Scientist: A loop proline sits in the middle of this site on acyl dehydratase from Bradyrhizobium yuanmingense. The target sequence is: MAGYIDLKDYAARKGQAVGTSRWFEIDQKRINEFAEVTEDRQFIHVDPEEAAKTPFRGTIAHGFLTLSMLLPMAVDALPGINGRIMSVNYGFDKIRFVTPVPSGSKIRAHFKLVDVTPRSPMEFLTRSEVSVEIQGIEKPALIAEWLGIAHFAEPMEI

The starting design, a 76-residue minibinder, is: SKMEEALREFLSEYYTEEEIEELMELIREAIEVQGYDEDKFFFYLLLYFRFMIEDGDPEEILREAMEFLREMIAKR

A model of the two together, with the target as the first chain:
């Protein structure tokens, strides 16, 4: 947890790395639960015996599971913003699934602030570049440009 | 087989005929040694390449596939 920062000071970090999360384990239990909740039970995710017969050498996480972990990784990695009453997961300009995450791997996210722009006096769009690292693997699991909307109870300045 | 032809056609966009034939020989040998279902195993290789090739290094991807196949051949 990086503590709290004023919106103006956070926005001033435009173009800079703003946080890296702790490691999160993507074990087979988590993958199986995600498979059930999303109804994506393809063998490559949930059948270790058959997955071992592929060059992956075992099961891999769903790409969307890795993506879904961005929120807890961001909560861990990024500072809180003084006066923010709500944060909305607004969307993405880009998502690319680069490297499959083997079952049992640990992942963490690296965040770089692209910019913070006002949408209204109380509403600010945050744009972050995200890279999800797989421990021990050089290429990232995914890269993304992630959009959030920060809401405040009073007008703010950047 | 149809799956072998599908894999070969896909790989032709990324690899030379020599590279593809070397890989196919390893696949056929792995199938024979392990007793794998031919269509299923070619599908497993196609799945791997489709997953890896778009954002990966083709040479590295091929090397890793060949290493896996050599291990399967050695495992009798």
């Amino acid at each position: 947890m990086a503590g709290y920062i004023d919106l103006k000071d956070y926005a001033a970090r435009k173009g800079q790395a703003v946080g890296t999360s702790r490691w999160f384990e993507i074990d087979q239990k988590r993958i199986n639960e995600f498979a059930e909740v999303t109804e994506d039970r393809q063998f490559i995710h949930v059948d270790p015996e058959e997955a071992a017969k592929t060059p992956f050498r075992g099961t891999i996480a769903h790409g969307f599971l890795t993506l879904s972990m961005l929120l807890p990784m961001a909560v861990d990695a990024l500072p809180g913003i003084n006066g923010r009453i709500m944060s909305v997961n607004y969307g993405f300009d880009k998502i690319r699934f680069v490297t499959p995450v083997p079952s049992g791997s640990k992942i963490r996210a690296h965040f770089k602030l692209v910019d913070v722009t006002p949408r209204s006096p109380m509403e600010f769009l945050t744009r972050s570049e995200v890279s999800v690292e797989i421990q021990g693997i050089e290429k990232p699991a995914l890269i993304a440009e992630w959009l959030g909307i920060a809401h405040f109870a009073e007008p703010m300045e950047i | 087989s149809k799956m072998e032809e599908a894999l070969r056609e896909f790989l032709s966009e990324y690899y030379t005929e020599e590279e593809i034939e070397e890989l196919m020989e390893l696949i056929r040998e792995a199938i024979e040694v392990q007793g794998y279902d031919e269509d299923k195993f070619f599908f497993y290789l196609l799945l791997y390449f489709r997953f890896m090739i778009e954002d990966g290094d083709p040479e590295e991807i091929l090397r890793e596939a060949m290493e896996f196949l050599r291990e399967m051949i050695a495992k009798r």

How do they meet?

Colleague: The structures and binding outcomes here are all computer predictions, not measurements. That proline, target P55, touches L45 and Y48 on binder helix 3 and F68 on helix 4. Helix 3 also covers the target's hydrophobic F43, I44, F56, I60 and P100, while binder D55 and E71 form salt bridges with target R96 and R57.

Scientist: Would you keep the Y44→F/F68→T variant or drop it?

Colleague: Drop it; predicted binding suffers badly. Binder Y44 lies against target F43, K53 and T54 and hydrogen-bonds to E50, while F68 covers target K53, T54, P55 and R57. Removing one's hydroxyl and the other's ring leaves no reliable placement.

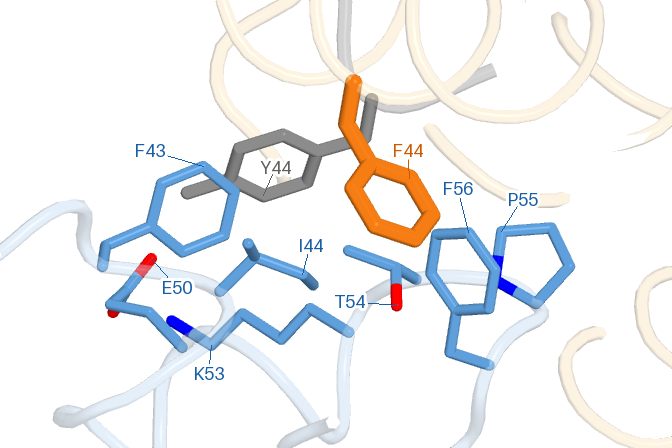
Y44→F is overlaid on the earlier pose near target F43, E50 and K53, with the old side chain gray, the new orange and target residues blue. Each close-up shows one of several predicted models, with close polar atoms joined by dashes; the text follows the consensus of the predictions, so the two can differ.

Scientist: What is the net effect of Y44→I/D57→E?

Colleague: A large predicted loss, with docking uncertain. Binder loop residue D57 only grazes target K139, so losing Y44's ring and hydrogen bond seems the likelier cause.

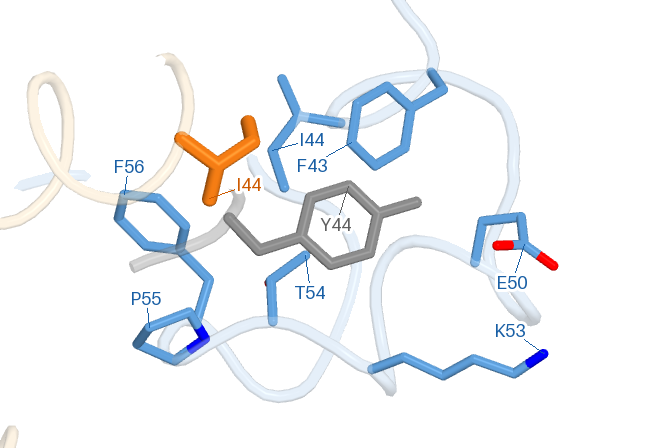
Y44→I is shown with target F43, E50, K53 and T54.

Scientist: Would F43→V/L47→F/F68→Y bind less well than the best design so far?

Colleague: Yes, far less well, the prediction says, and its position is unclear. Binder F43 only brushes target F43, but binder L47 nestles against target F43 and I44. Enlarging L47 or F68 may crowd the interface.

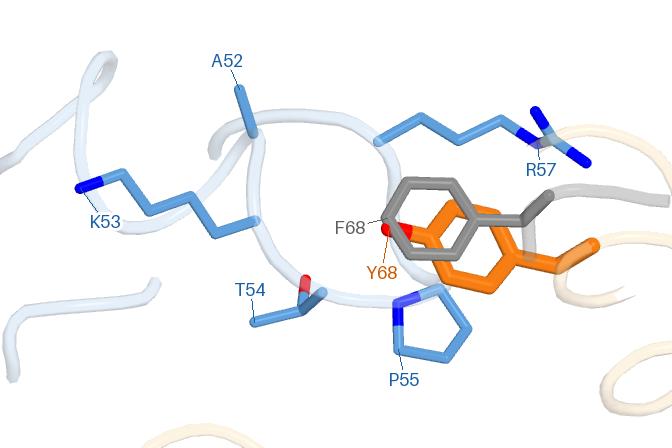
F68→Y is shown with target K53, T54, P55 and R57.

Scientist: Keep or drop Y44→F/D55→M?

Colleague: Drop it; computed binding falls steeply, and no dependable complex emerges. Phenylalanine cannot hydrogen-bond to target E50, and methionine in the binder's loop cannot form the salt bridge to target R96. Either loss could matter.

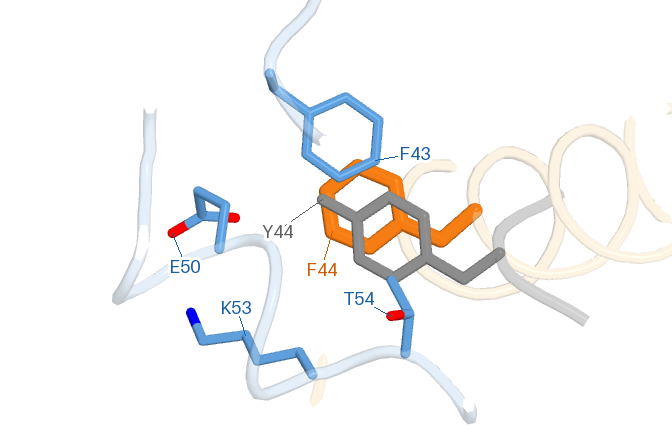
Y44→F is shown with target F43, E50, K53 and T54.

Scientist: What does F51→Y/M72→K do on balance?

Colleague: It brings a predicted gain and becomes the best design so far. On helix 3, Y51 touches target F56, I60 and P100, just as phenylalanine does. On helix 4, K72 skims target A52, where methionine makes no lasting contact. These contacts don't clearly explain the gain.

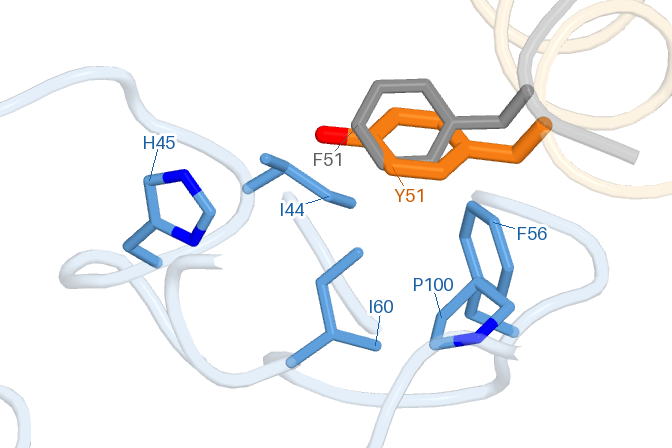
F51→Y is shown with target F56, I60 and P100.

Scientist: Would adding D55→I/F68→V/E71→D weaken binding?

Colleague: Yes, predicted binding is far weaker, with no trustworthy pose. Besides pairing with target R96, binder D55 now touches V98 and has a backbone hydrogen bond with K139. Isoleucine removes its charge, valine removes F68's ring, and the shorter aspartate may not reach target R57.

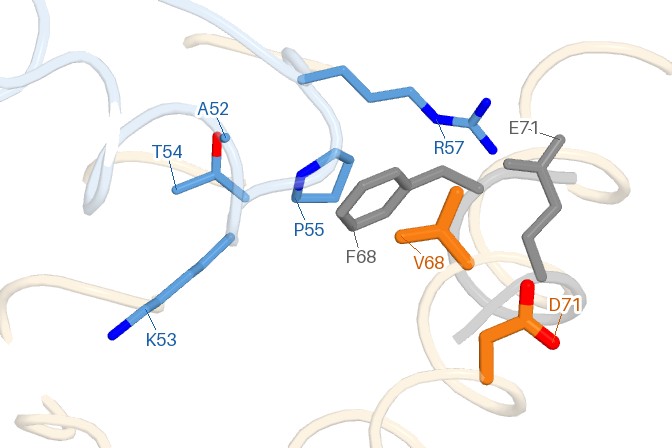
F68→V/E71→D is shown with target K53, P55 and R57.

Scientist: Would you keep Y36→D/F41→E/Y44→E?

Colleague: No; modelled binding suffers greatly, and placement is unresolved. All three binder rings meet target K53: Y36 from a loop, Y44 and, faintly, F41 from helix 3. Acids might seem to suit lysine, but probably cannot replace packing along its hydrocarbon stem.

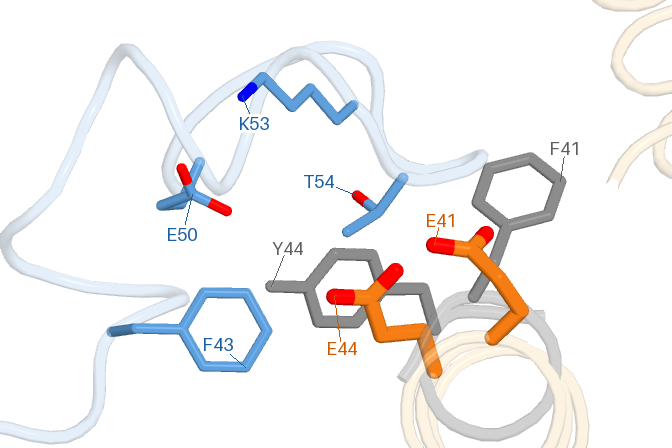
F41→E/Y44→E is shown with target F43, E50 and K53.

Scientist: What is the net effect of L45→I/Y48→W/E67→V?

Colleague: Essentially none is predicted, so it isn't carried forward. Binder I45 still meets target P55, W48 still covers P55 and F56, and position 67 still only brushes R57. The side chains at 45 and 48 keep their character, which may explain the tolerance, though binder M52 loses target F56 and F68 loses K53.

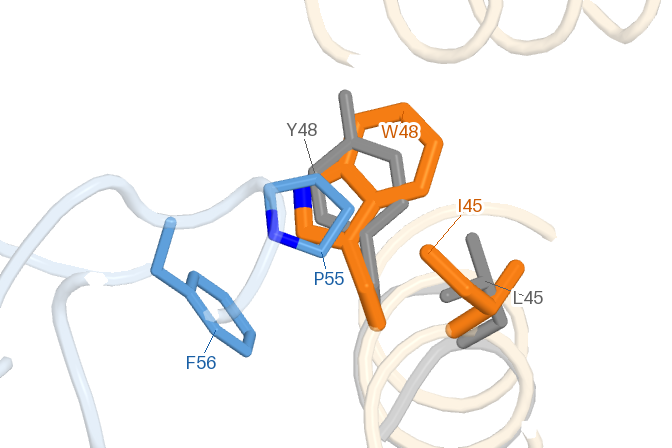
L45→I/Y48→W is shown with target P55 and F56.

Scientist: Would F68→L/E71→R bind less well?

Colleague: Yes, it is expected to bind far less well, with no settled pose. Leucine lacks F68's flat face, and arginine replaces the partner of target R57 with a charge likely to repel it.

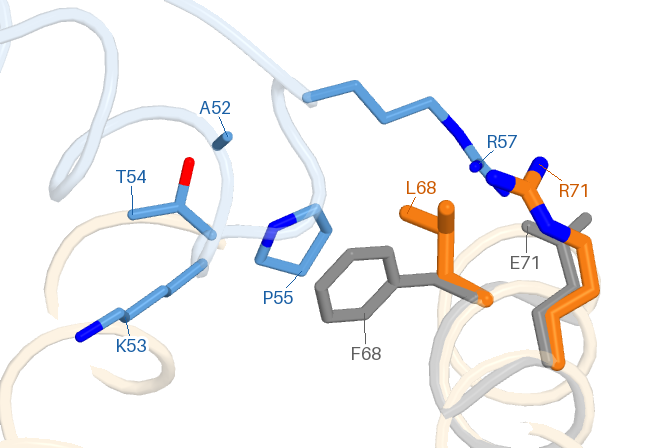
F68→L/E71→R is overlaid on the earlier pose near target P55 and R57.

Scientist: Keep or drop L47→W/D57→W/K72→G?

Colleague: Drop it; predicted binding suffers heavily. Binder W47 adds target F56 to its contacts with F43 and I44, and binder E60 gains a salt bridge to target K139, which position 57 still grazes. G72 loses the faint touch on target A52. The contacts don't explain this loss; tryptophan may fit awkwardly, or glycine may loosen helix 4.

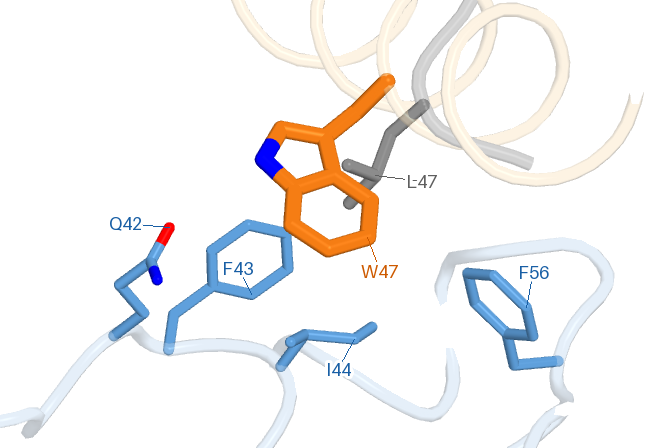
L47→W is shown with target F43, I44 and F56.

Scientist: Where does L45→K/Y48→I/D57→Y leave binding overall?

Colleague: At a large computed loss, without a credible docking. Binder D57 is peripheral, so the likelier trouble is around target P55 and F56, where this step removes a ring and introduces a charge.

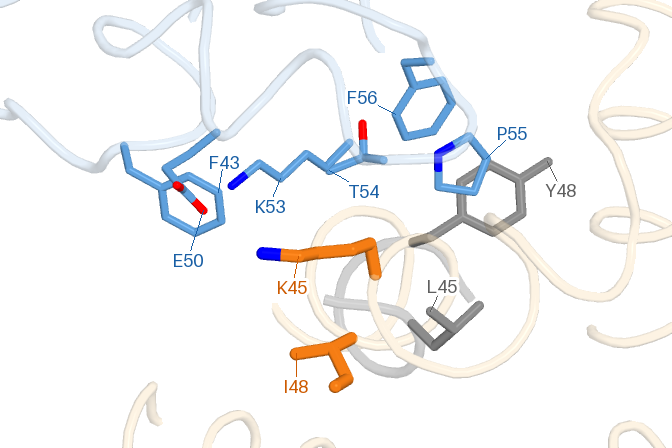
L45→K/Y48→I is shown with target K53, P55 and F56.

Scientist: Would Y48→L/Y51→E be a weaker binder?

Colleague: Yes, much weaker in the prediction, and its orientation is uncertain. Together these tyrosines cover target P55, F56, I60 and P100. A smaller side chain and an acid probably suit that nonpolar patch poorly.

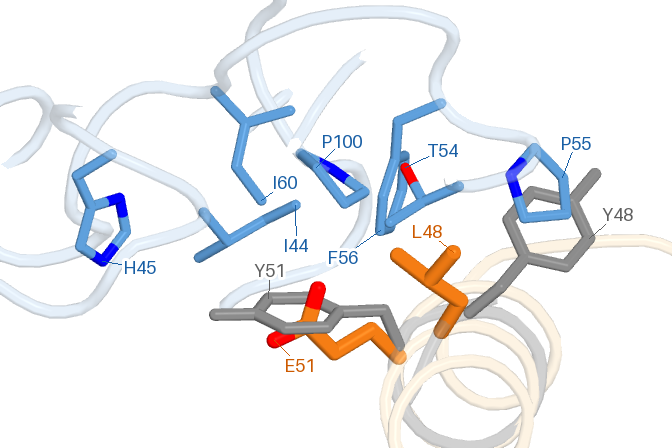
Y48→L/Y51→E is overlaid on the earlier pose near target P55, F56, I60 and P100.

Scientist: Would you keep F41→V/L47→N/Y48→W?

Colleague: No; modelled binding drops sharply. Binder W48 retains target P55 and F56, but N47 lets go of F43 and I44, and V41 loses a marginal contact with K53. Since W48 is tolerated in another step, losing L47's hydrophobic packing is the main suspect.

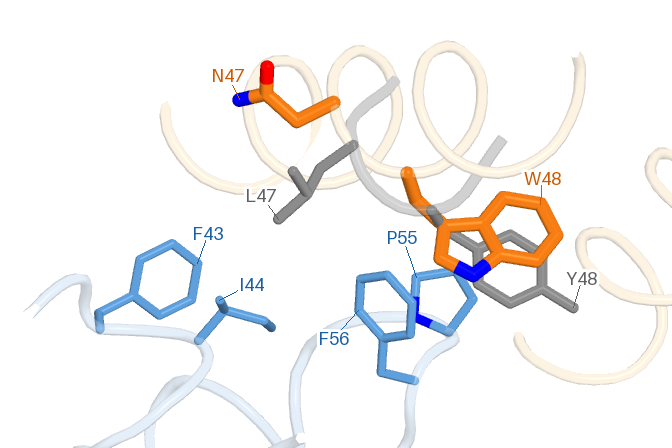
L47→N/Y48→W is shown with target F43, I44, P55 and F56.

Scientist: What is the net result of Y48→M/F68→D?

Colleague: A large predicted loss, with no convincing arrangement. Both binder rings flanking target P55 disappear, and burying aspartate there would probably be costly, even near target R57.

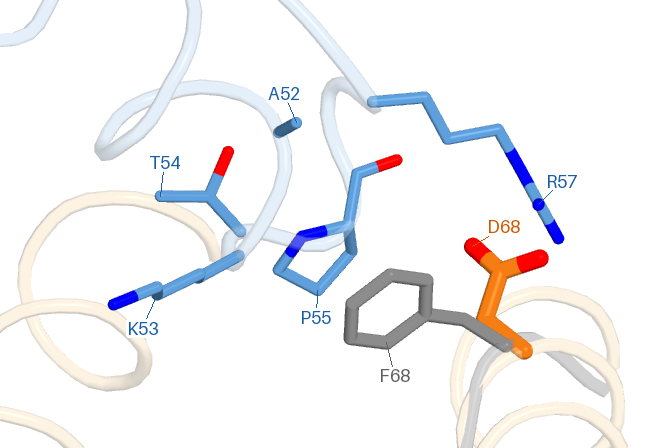
F68→D is overlaid on the earlier pose near target K53, P55 and R57.

Scientist: Would Y36→I/F41→M/Y51→F bind less well?

Colleague: Yes, computed binding is far poorer. Binder I36 and F51 keep their predecessors' partners, while positions 41 and 68 lose target K53. Target E50 gains a salt bridge from binder K40 and packing from Y44. Thinner coverage of K53 may matter, but this step doesn't isolate the reversal at 51.

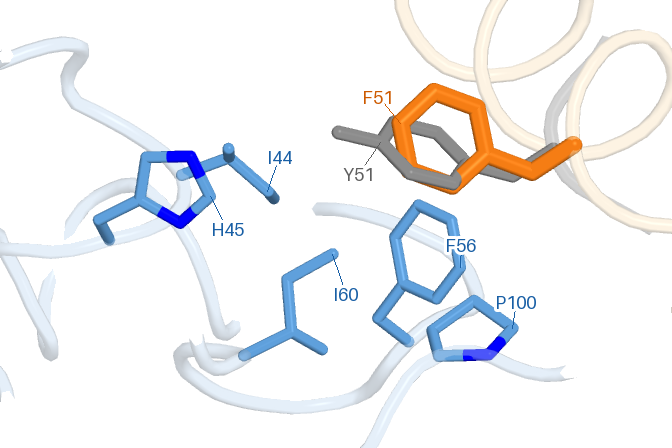
Y51→F is shown with target F56, I60 and P100.

Scientist: Keep or drop D57→Q/F68→L?

Colleague: Drop it; predicted binding suffers severely, and the pose is unreliable. Binder E71 is unchanged this time and D57 hardly reaches the target, which suggests leucine cannot replace F68's ring against the proline loop.

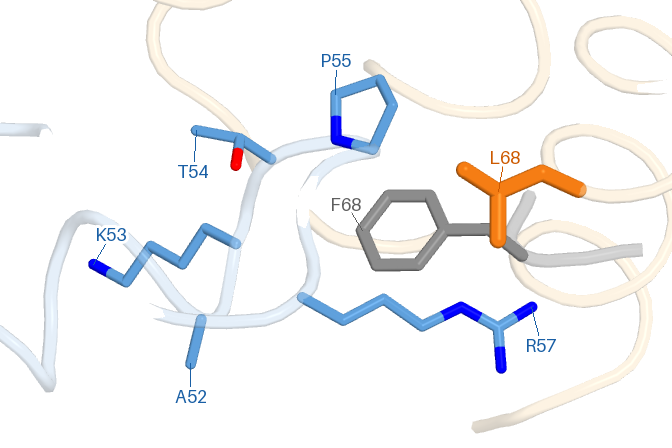
F68→L is shown with target K53, T54, P55 and R57.

Scientist: What is the net effect of Y51→M/A65→V?

Colleague: A predicted gain, and both substitutions carry forward. Binder M51 keeps target F56 and I60 but gives up P100. On helix 4, V65 reaches target P55, where alanine makes no consistent contact. Fuller packing around the proline or methionine's flexibility could be responsible.

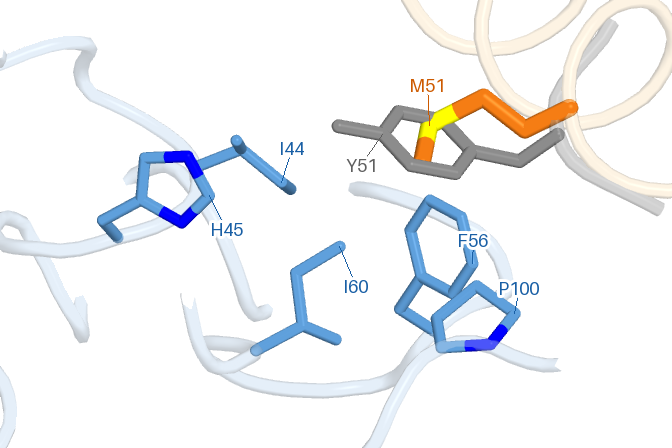
Y51→M is shown with target F56, I60 and P100.

Scientist: Would L45→Q/R63→E/K75→E bind less well than that design?

Colleague: No, it is predicted to bind better, and is kept. Binder Q45 rests on target P55 as leucine does, while 63 on helix 4 and 75 in the tail have no stable target contact before or after. Added negative charge might suit a site bearing lysines and arginines, but the contacts leave the reason open.

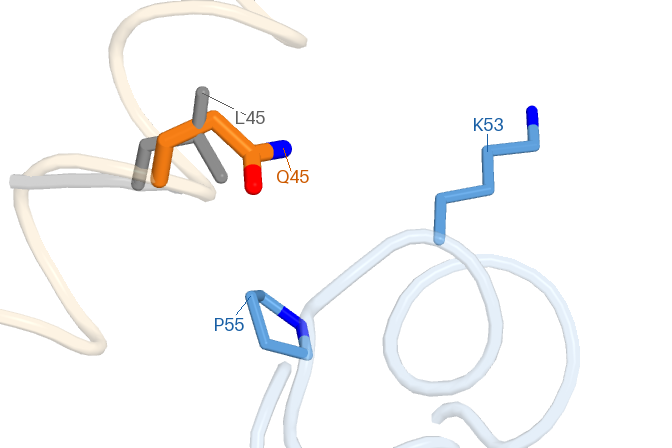
L45→Q is shown with target K53 and P55.

Scientist: Which design is best overall?

Colleague: That one, carrying L45→Q/F51→M/R63→E/A65→V/M72→K/K75→E relative to the start. Its predicted binding is far better, and its interface is confidently modelled. Its sequence is: SKMEEALREFLSEYYTEEEIEELMELIREAIEVQGYDEDKFFFYQLLYFRMMIEDGDPEEILEEVMEFLREKIAER

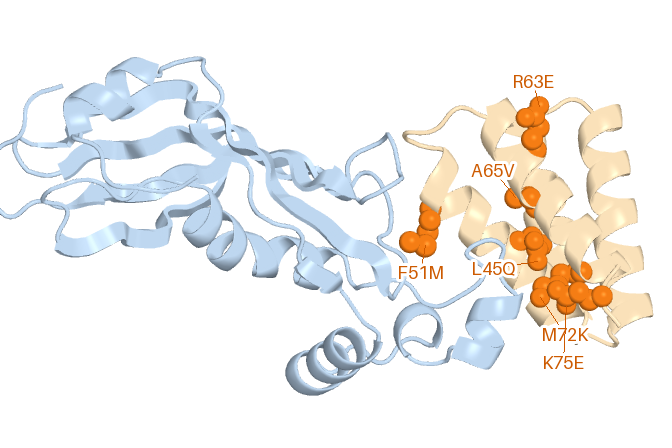
The final complex shows the target in pale blue and the binder in pale orange, with side chains that differ from the start as orange spheres.

Scientist: So what does this target want from a binder?

Colleague: The predictions favor surrounding target P55 with an aromatic at binder position 48, phenylalanine at 68 and valine at 65, while 45 accepts leucine, isoleucine or glutamine. They favor binder Y44 for packing and its hydrogen bond to target E50, Y36 against target K53, and L47 against target F43 and I44. Position 51 suits a sizeable uncharged side chain over target F56 and I60, with binder M52 covering P100. At the edges, binder D55 pairs with target R96, and binder E64 and E71 with target R57.

Because substitutions always come in groups, these individual preferences are inferences. Still, the predictions argue against replacing Y44 or F68, removing the ring at 48, making 47 bulky or polar, disrupting the salt bridges, or putting acids where the binder covers hydrophobic surface.